Interviewer: The target is a bacterial nucleotidyl transferase domain-containing protein, with this sequence: MDALILAGGLGTRLREAVPDLPKPMAPIRNRPFLEHQMDYWIGQGVTRFILSVGYMHELIEAHFGGAYRQCPVVYAREATPLGTGGGLLLGLSQAQDDLVLVLNGDTFFEVNLTELRARHDALLADVTVALRRVAHNDRYGEVALDAQGNVATFSAAASGGEGIINGGVYLVRPAVLLGLGYAPGDKVALEQDLFPRLLKSGKRVAGFVTDTNFIDIGIPDDYYRAADVLPS

The starting design is a 73-residue minibinder: DEEARREARIADRVYARYLPKYVSEEEYAEFQRLIAQPLSRDRQRKIRRIARKGAKRVPNPLIRRILLRLARQ

Where do they meet?

Designer: The binder uses helices 1 and 4. From helix 1, I10, V14, R17 and Y18 rest on the target's M56 and the helix that follows, including E58, L59 and A62. Binder R13 forms a salt bridge with target E58, and Y18 hydrogen-bonds to the backbone of target D20. From helix 4, L62, I63, I66 and L70 cover the target's L21, P32, L59, A62 and H63, while R65 and R69 hydrogen-bond to the target's backbone at N30 and H63, respectively.

All structures and outcomes here are computed, not measured. Each round's substitutions go into the parent, the best design so far, and are judged against it.

Interviewer: What happens to binding when the binder carries R13K and R69L?

Designer: It probably deteriorates. K13 keeps the salt bridge with target E58, but leucine's side chain cannot hydrogen-bond, and L69 only grazes the target's A62 and H63. Binder R65 also loses its backbone bond. The polar contact lost at 69 is a plausible cause, though neither substitution is isolated.

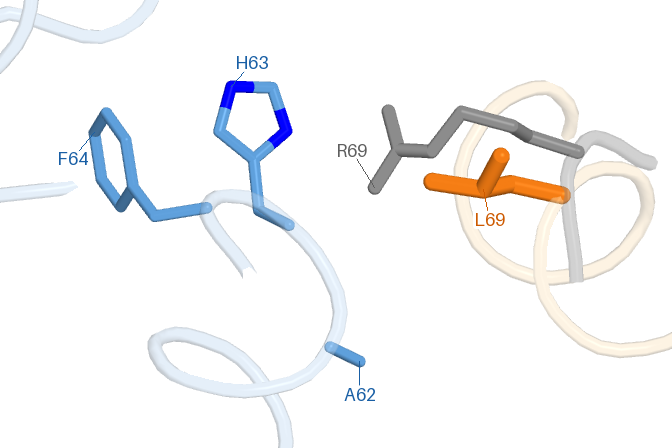
R69L beside target A62, H63 and F64, with the old side chain gray, the new one orange and target residues blue. These views use one predicted model apiece and draw its polar contacts as dashes; only those that persist from model to model count as bonds in the text.

Interviewer: Is L62I with R69D worth it?

Designer: Probably not; binding is predicted to fall. I62 adds the target's P27 and R31 to its contact with P32, but the short, acidic D69 loses the bond to target H63 and makes no lasting contact. Touching more residues at 62 doesn't rescue the pair.

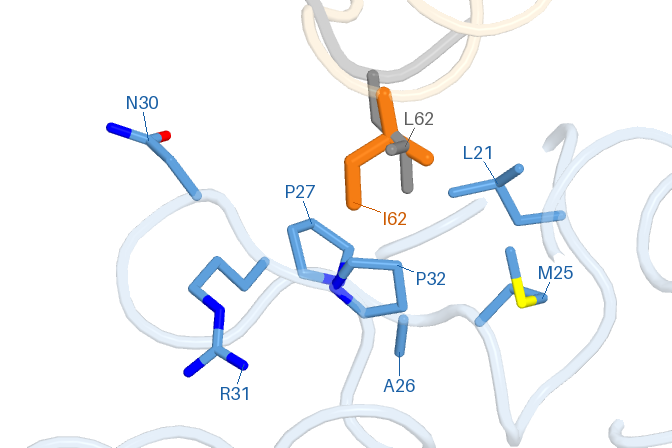
L62I near target P27, R31 and P32.

Interviewer: How does I10K with R17M compare with the parent?

Designer: It falls short in predicted affinity, and the binder sits differently. K10 leaves the target's E58, E61 and A62 for R15, E16 and A17, while M17 moves from target M56 to the loop around P32. Putting a charge in place of a packed isoleucine may unsettle the original fit.

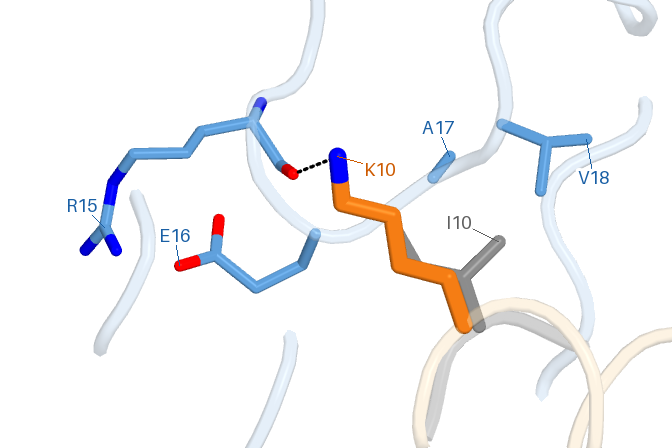
I10K near target R15, E16 and A17, with the old binder laid onto the new pose.

Interviewer: How do R13G and Y18F change affinity?

Designer: They probably raise it, so this becomes the parent. G13 gives up the salt bridge with target E58. F18, lacking tyrosine's hydroxyl, trades the backbone bond to target D20 for packing against that residue, and stays on target L59. Those polar contacts appear dispensable, as does binder R65's bond, which also goes. The contacts don't show why the pair gains.

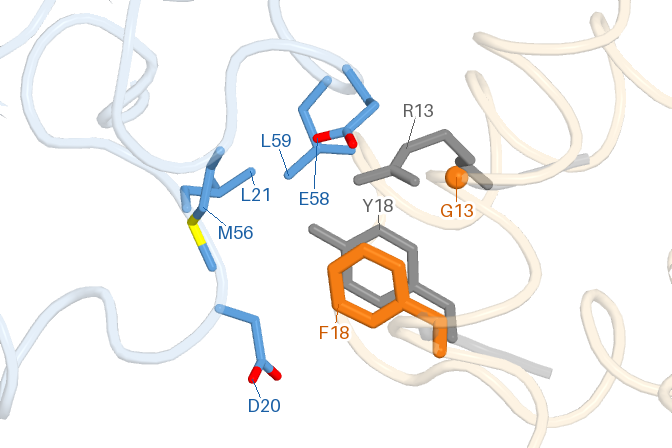
Y18F and R13G with target D20, E58 and L59.

Interviewer: What happens with L62Y and R69S?

Designer: Binding probably deteriorates sharply, and the model cannot place the binder reliably. In the parent, L62 lies against the target's L21 and P32, and R69 bonds to the target's backbone at A62 and H63. Tyrosine may be too bulky for the first job, and serine too short for the second.

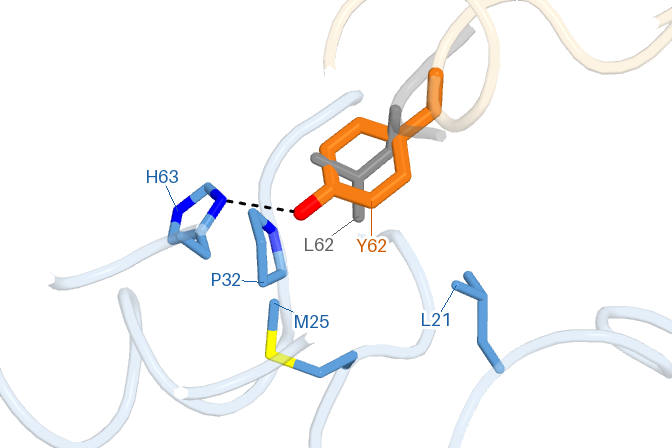
L62Y near target L21, M25, P32 and H63.

Interviewer: Are V14E and L70F worth making?

Designer: Probably not; a steep fall is predicted, with no dependable binding arrangement. Binder V14 sits against the target's E58 and L59, so glutamate would bring a negative charge beside an acid and a hydrophobic side chain. F70 could also crowd target A62, where the leucine rests.

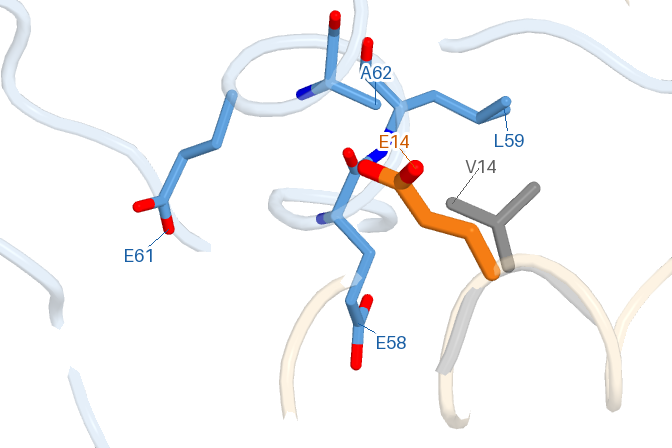
V14E near target E58 and L59, with the variant laid onto the earlier design's pose.

Interviewer: How does R6H with V14Y measure up?

Designer: It is predicted to fall far short, and its placement is uncertain. The parent's R6 forms a salt bridge with target E61, which a shorter, mostly neutral histidine is unlikely to keep. Tyrosine may not fit valine's space against the target's E58 and L59.

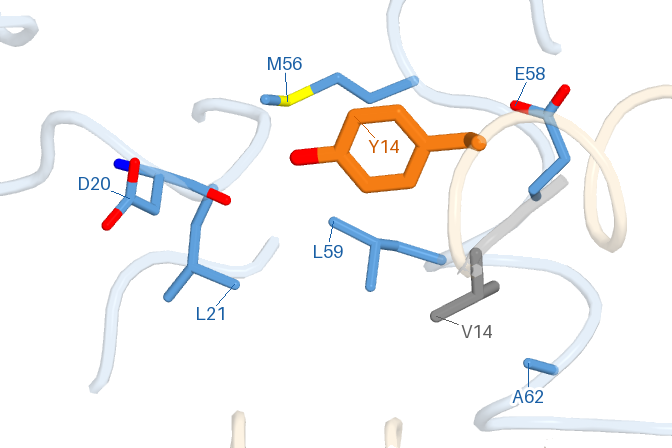
V14Y near target E58, L59 and A62, with the variant laid onto the earlier design's pose.

Interviewer: What do V14I and L62N do to affinity?

Designer: They probably lower it greatly, leaving no trustworthy model of the complex. Isoleucine adds just one carbon beside the target's E58 and L59, while asparagine puts a polar amide against the target's nonpolar L21 and P32. The latter looks more disruptive, but every replacement of V14 so far accompanies a large loss, so isoleucine isn't cleared.

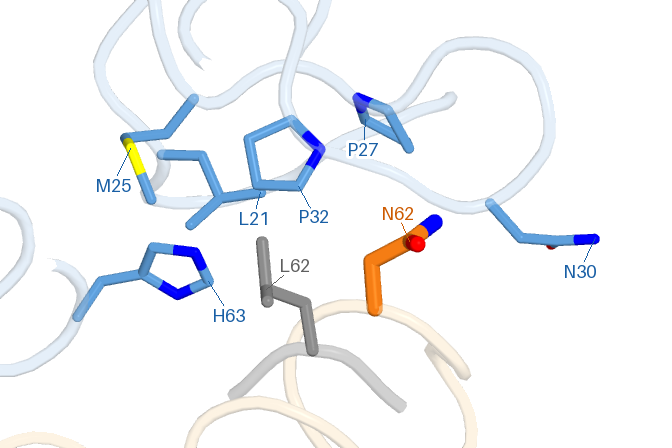
L62N near target L21, P27 and P32.

Interviewer: What happens when the binder carries G13R and I66L?

Designer: Binding probably weakens. The restored R13 leans on target E58 without regaining its salt bridge. At 66, isoleucine touches the target's L59 and H63, whereas leucine shifts to A62. The two are the same size, so where the side chain branches may matter, although R13 could share the blame.

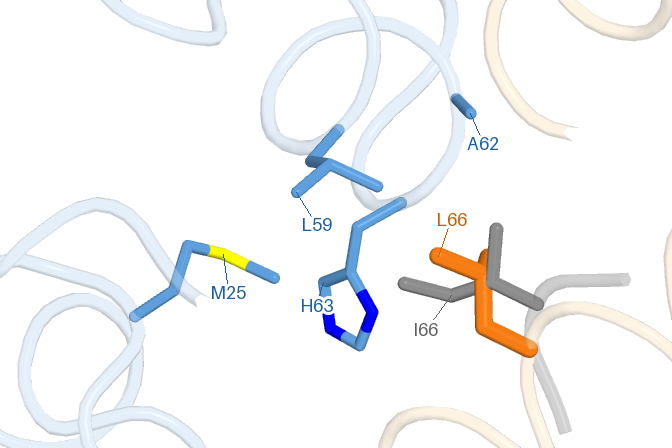
I66L among target L59, A62 and H63.

Interviewer: Is F18Y with L62I a worthwhile pair?

Designer: Probably not; weaker binding is expected. Y18 recovers its backbone bond to target D20, while I62 keeps target P32 but exchanges L21 for P27. A regained hydrogen bond is no guarantee of improvement. Both variants with I62 lose ground, which hints that leucine's shape suits this patch better.

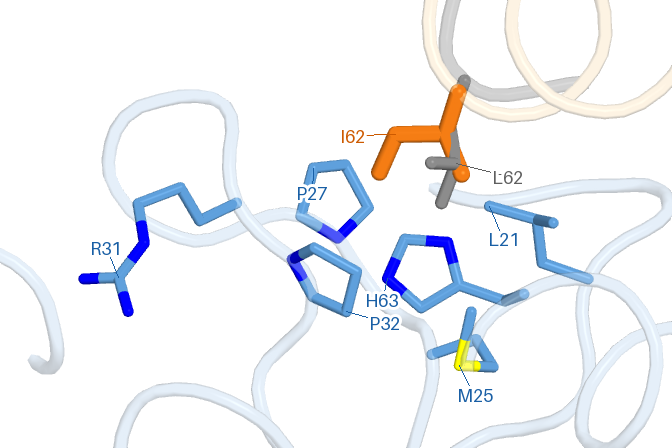
L62I beside target L21, P27 and P32.

Interviewer: Where does R6H with I10Y stand against the parent?

Designer: Far below it in predicted affinity, with the binder repositioned. H6 exchanges the salt bridge to target E61 for a hydrogen bond to target E35. Y10 leaves the target's E58, E61 and A62, bonding to the backbone of M25 and lying against the loop around P32. As with lysine, replacing I10 coincides with a new pose, suggesting that isoleucine helps seat helix 1.

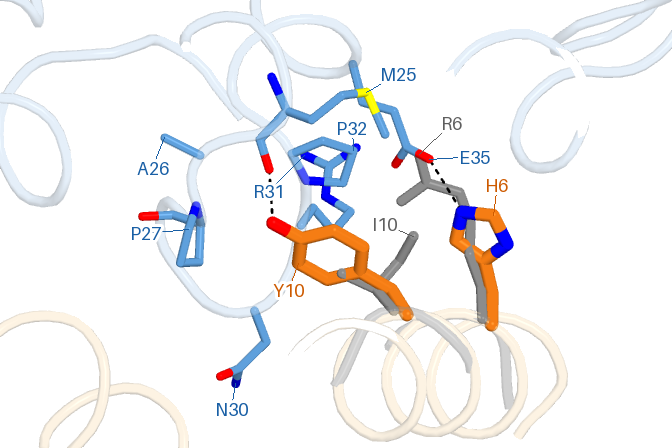
I10Y and R6H near target M25, P32 and E35, with the old binder laid onto the new pose.

Interviewer: How does affinity respond to D12N and L70A?

Designer: It probably rises, and this is the new parent. Position 12 loses a negative charge but has no stable target contact either way. A70 only brushes target A62, where leucine packs. Meanwhile, binder R17 gains contact with target L59, binder L62 with target P27, and binder R69 packs against target H63. A smaller residue at 70 may let the helices settle closer, but D12N could contribute too.

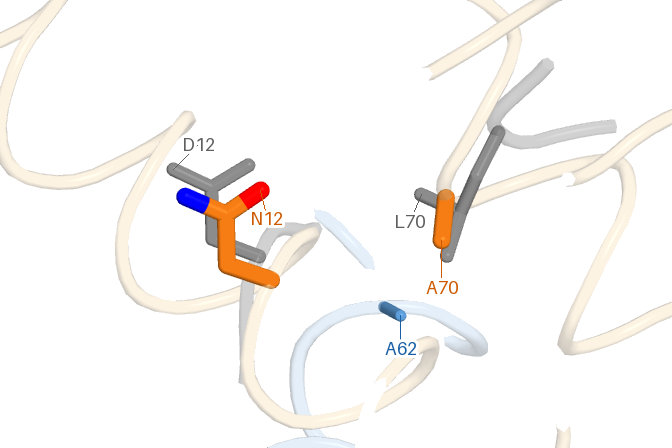
L70A and D12N, with target A62.

Interviewer: What happens to binding with Y28N and R69K?

Designer: It probably stays level, so the parent is kept. Position 28, in helix 2, doesn't engage the target before or after. R69 hydrogen-bonds to both the backbone and side chain of target H63. K69 loses the side-chain bond but keeps the backbone bond and the packing, which seems to be enough.

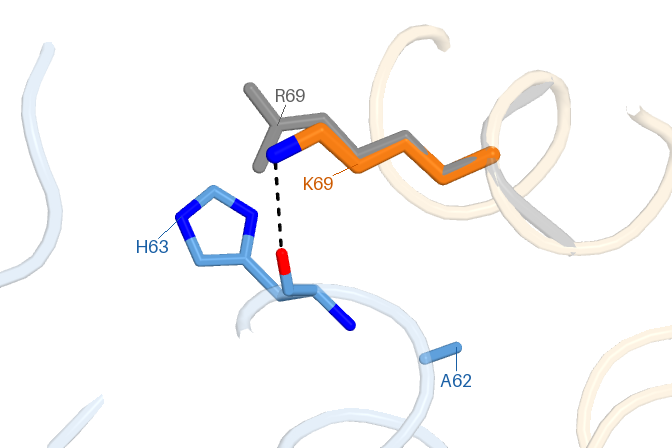
R69K beside target A62 and H63.

Interviewer: Is R9E with R69K worth it?

Designer: Not for binding; no real change is expected. R9 only skims target E58, and E9 makes no regular contact, which may be why reversing the charge is tolerated. K69 again holds the backbone of target H63.

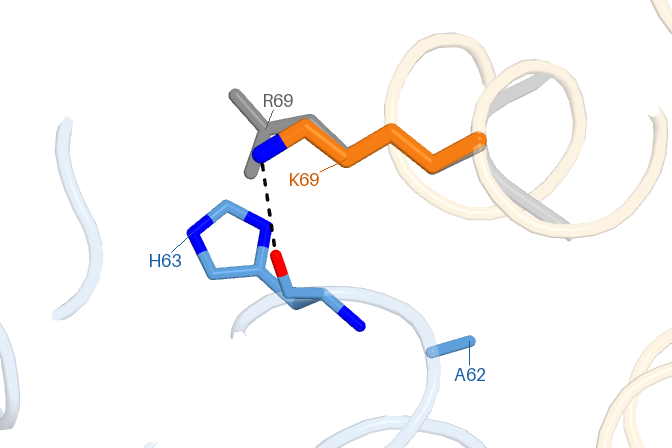
R69K with target A62 and H63.

Interviewer: How does D42E with R69K compare?

Designer: It matches the parent closely in predicted affinity. Position 42, in helix 3, keeps its charge and stays out of the interface. Lysine, long and positive like arginine, still reaches target H63.

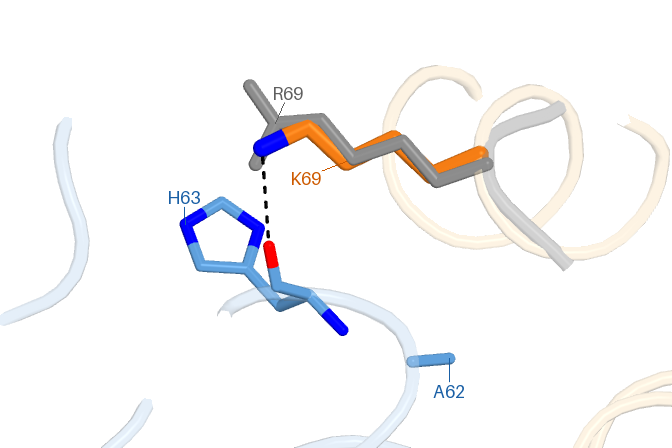
R69K next to target A62 and H63.

Interviewer: How do L39Y and R69K change affinity?

Designer: They probably lower it. K69 makes the same contacts with target H63 as in the level rounds, so suspicion falls on L39Y. Yet neither leucine nor tyrosine at that loop position holds a target contact, so the interface doesn't explain the loss.

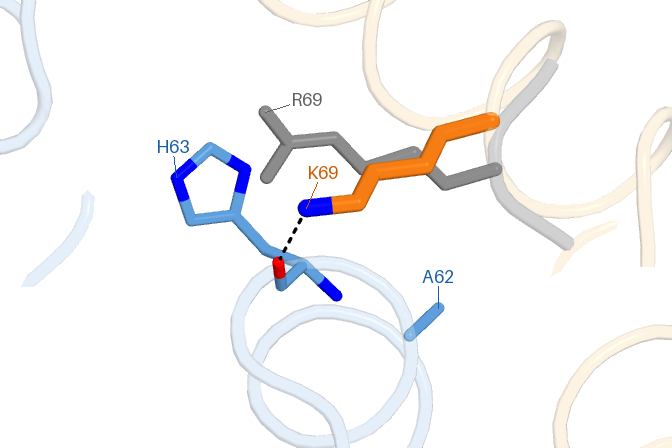
R69K near target A62 and H63.

Interviewer: What happens with R48G and R69K?

Designer: Binding probably holds steady, and the parent stays. Glycine can destabilize a helix, but position 48 in helix 3 has no persistent target contact with either residue, and no cost is apparent. K69 keeps its packing and backbone bond with target H63.

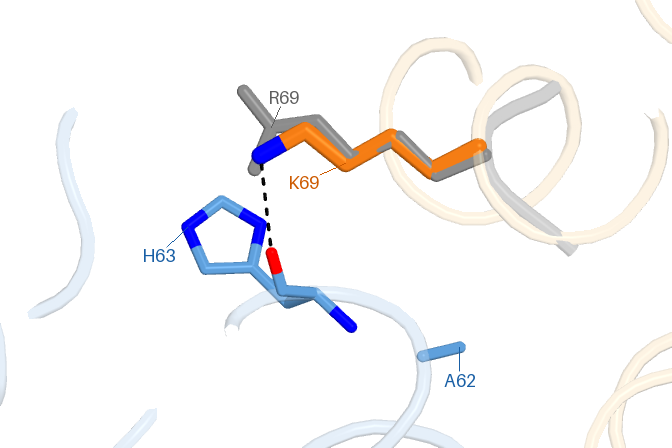
R69K alongside target A62 and H63.

Interviewer: Which design comes out best overall?

Designer: The one carrying D12N, R13G, Y18F and L70A. It is predicted to bind far better than the start, with a confidently modelled interface.

Its sequence is: DEEARREARIANGVYARFLPKYVSEEEYAEFQRLIAQPLSRDRQRKIRRIARKGAKRVPNPLIRRILLRAARQ

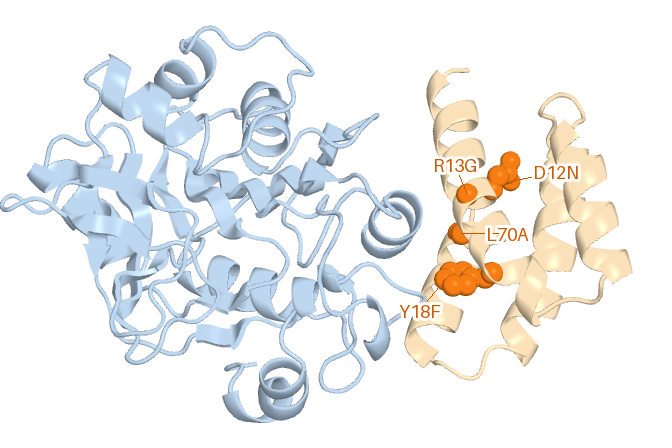
The whole final complex, with the target pale blue, the binder pale orange and side chains that differ from the start as orange spheres.

Interviewer: So what does this target want from a binder?

Designer: The predictions favor a closely fitted, nonpolar core. On helix 1, that means I10 against the target's E58, E61 and A62, a compact V14 against E58 and L59, and F18 against L59. On helix 4, it means L62 on the target's P27 and P32, I63 on D20 and L21, and I66 on L59 and H63.

Around that core, they favor long, positive side chains. Binder R6 and K21 form salt bridges with the target's E61 and D20, respectively, and binder R17 lies across target M56 and L59. Arginine or lysine at 69 reaches the backbone of target H63. Small residues suit 13 and 70.

They disfavor charged or aromatic residues at 10 and 14, polar or bulky ones at 62, and leucine, aspartate or serine at 69. Even exchanging leucine and isoleucine at 62 or 66 looks risky. Because substitutions come in pairs, these preferences are inferences, but they point toward preserving the core's shape over adding bulk or hydrogen bonds.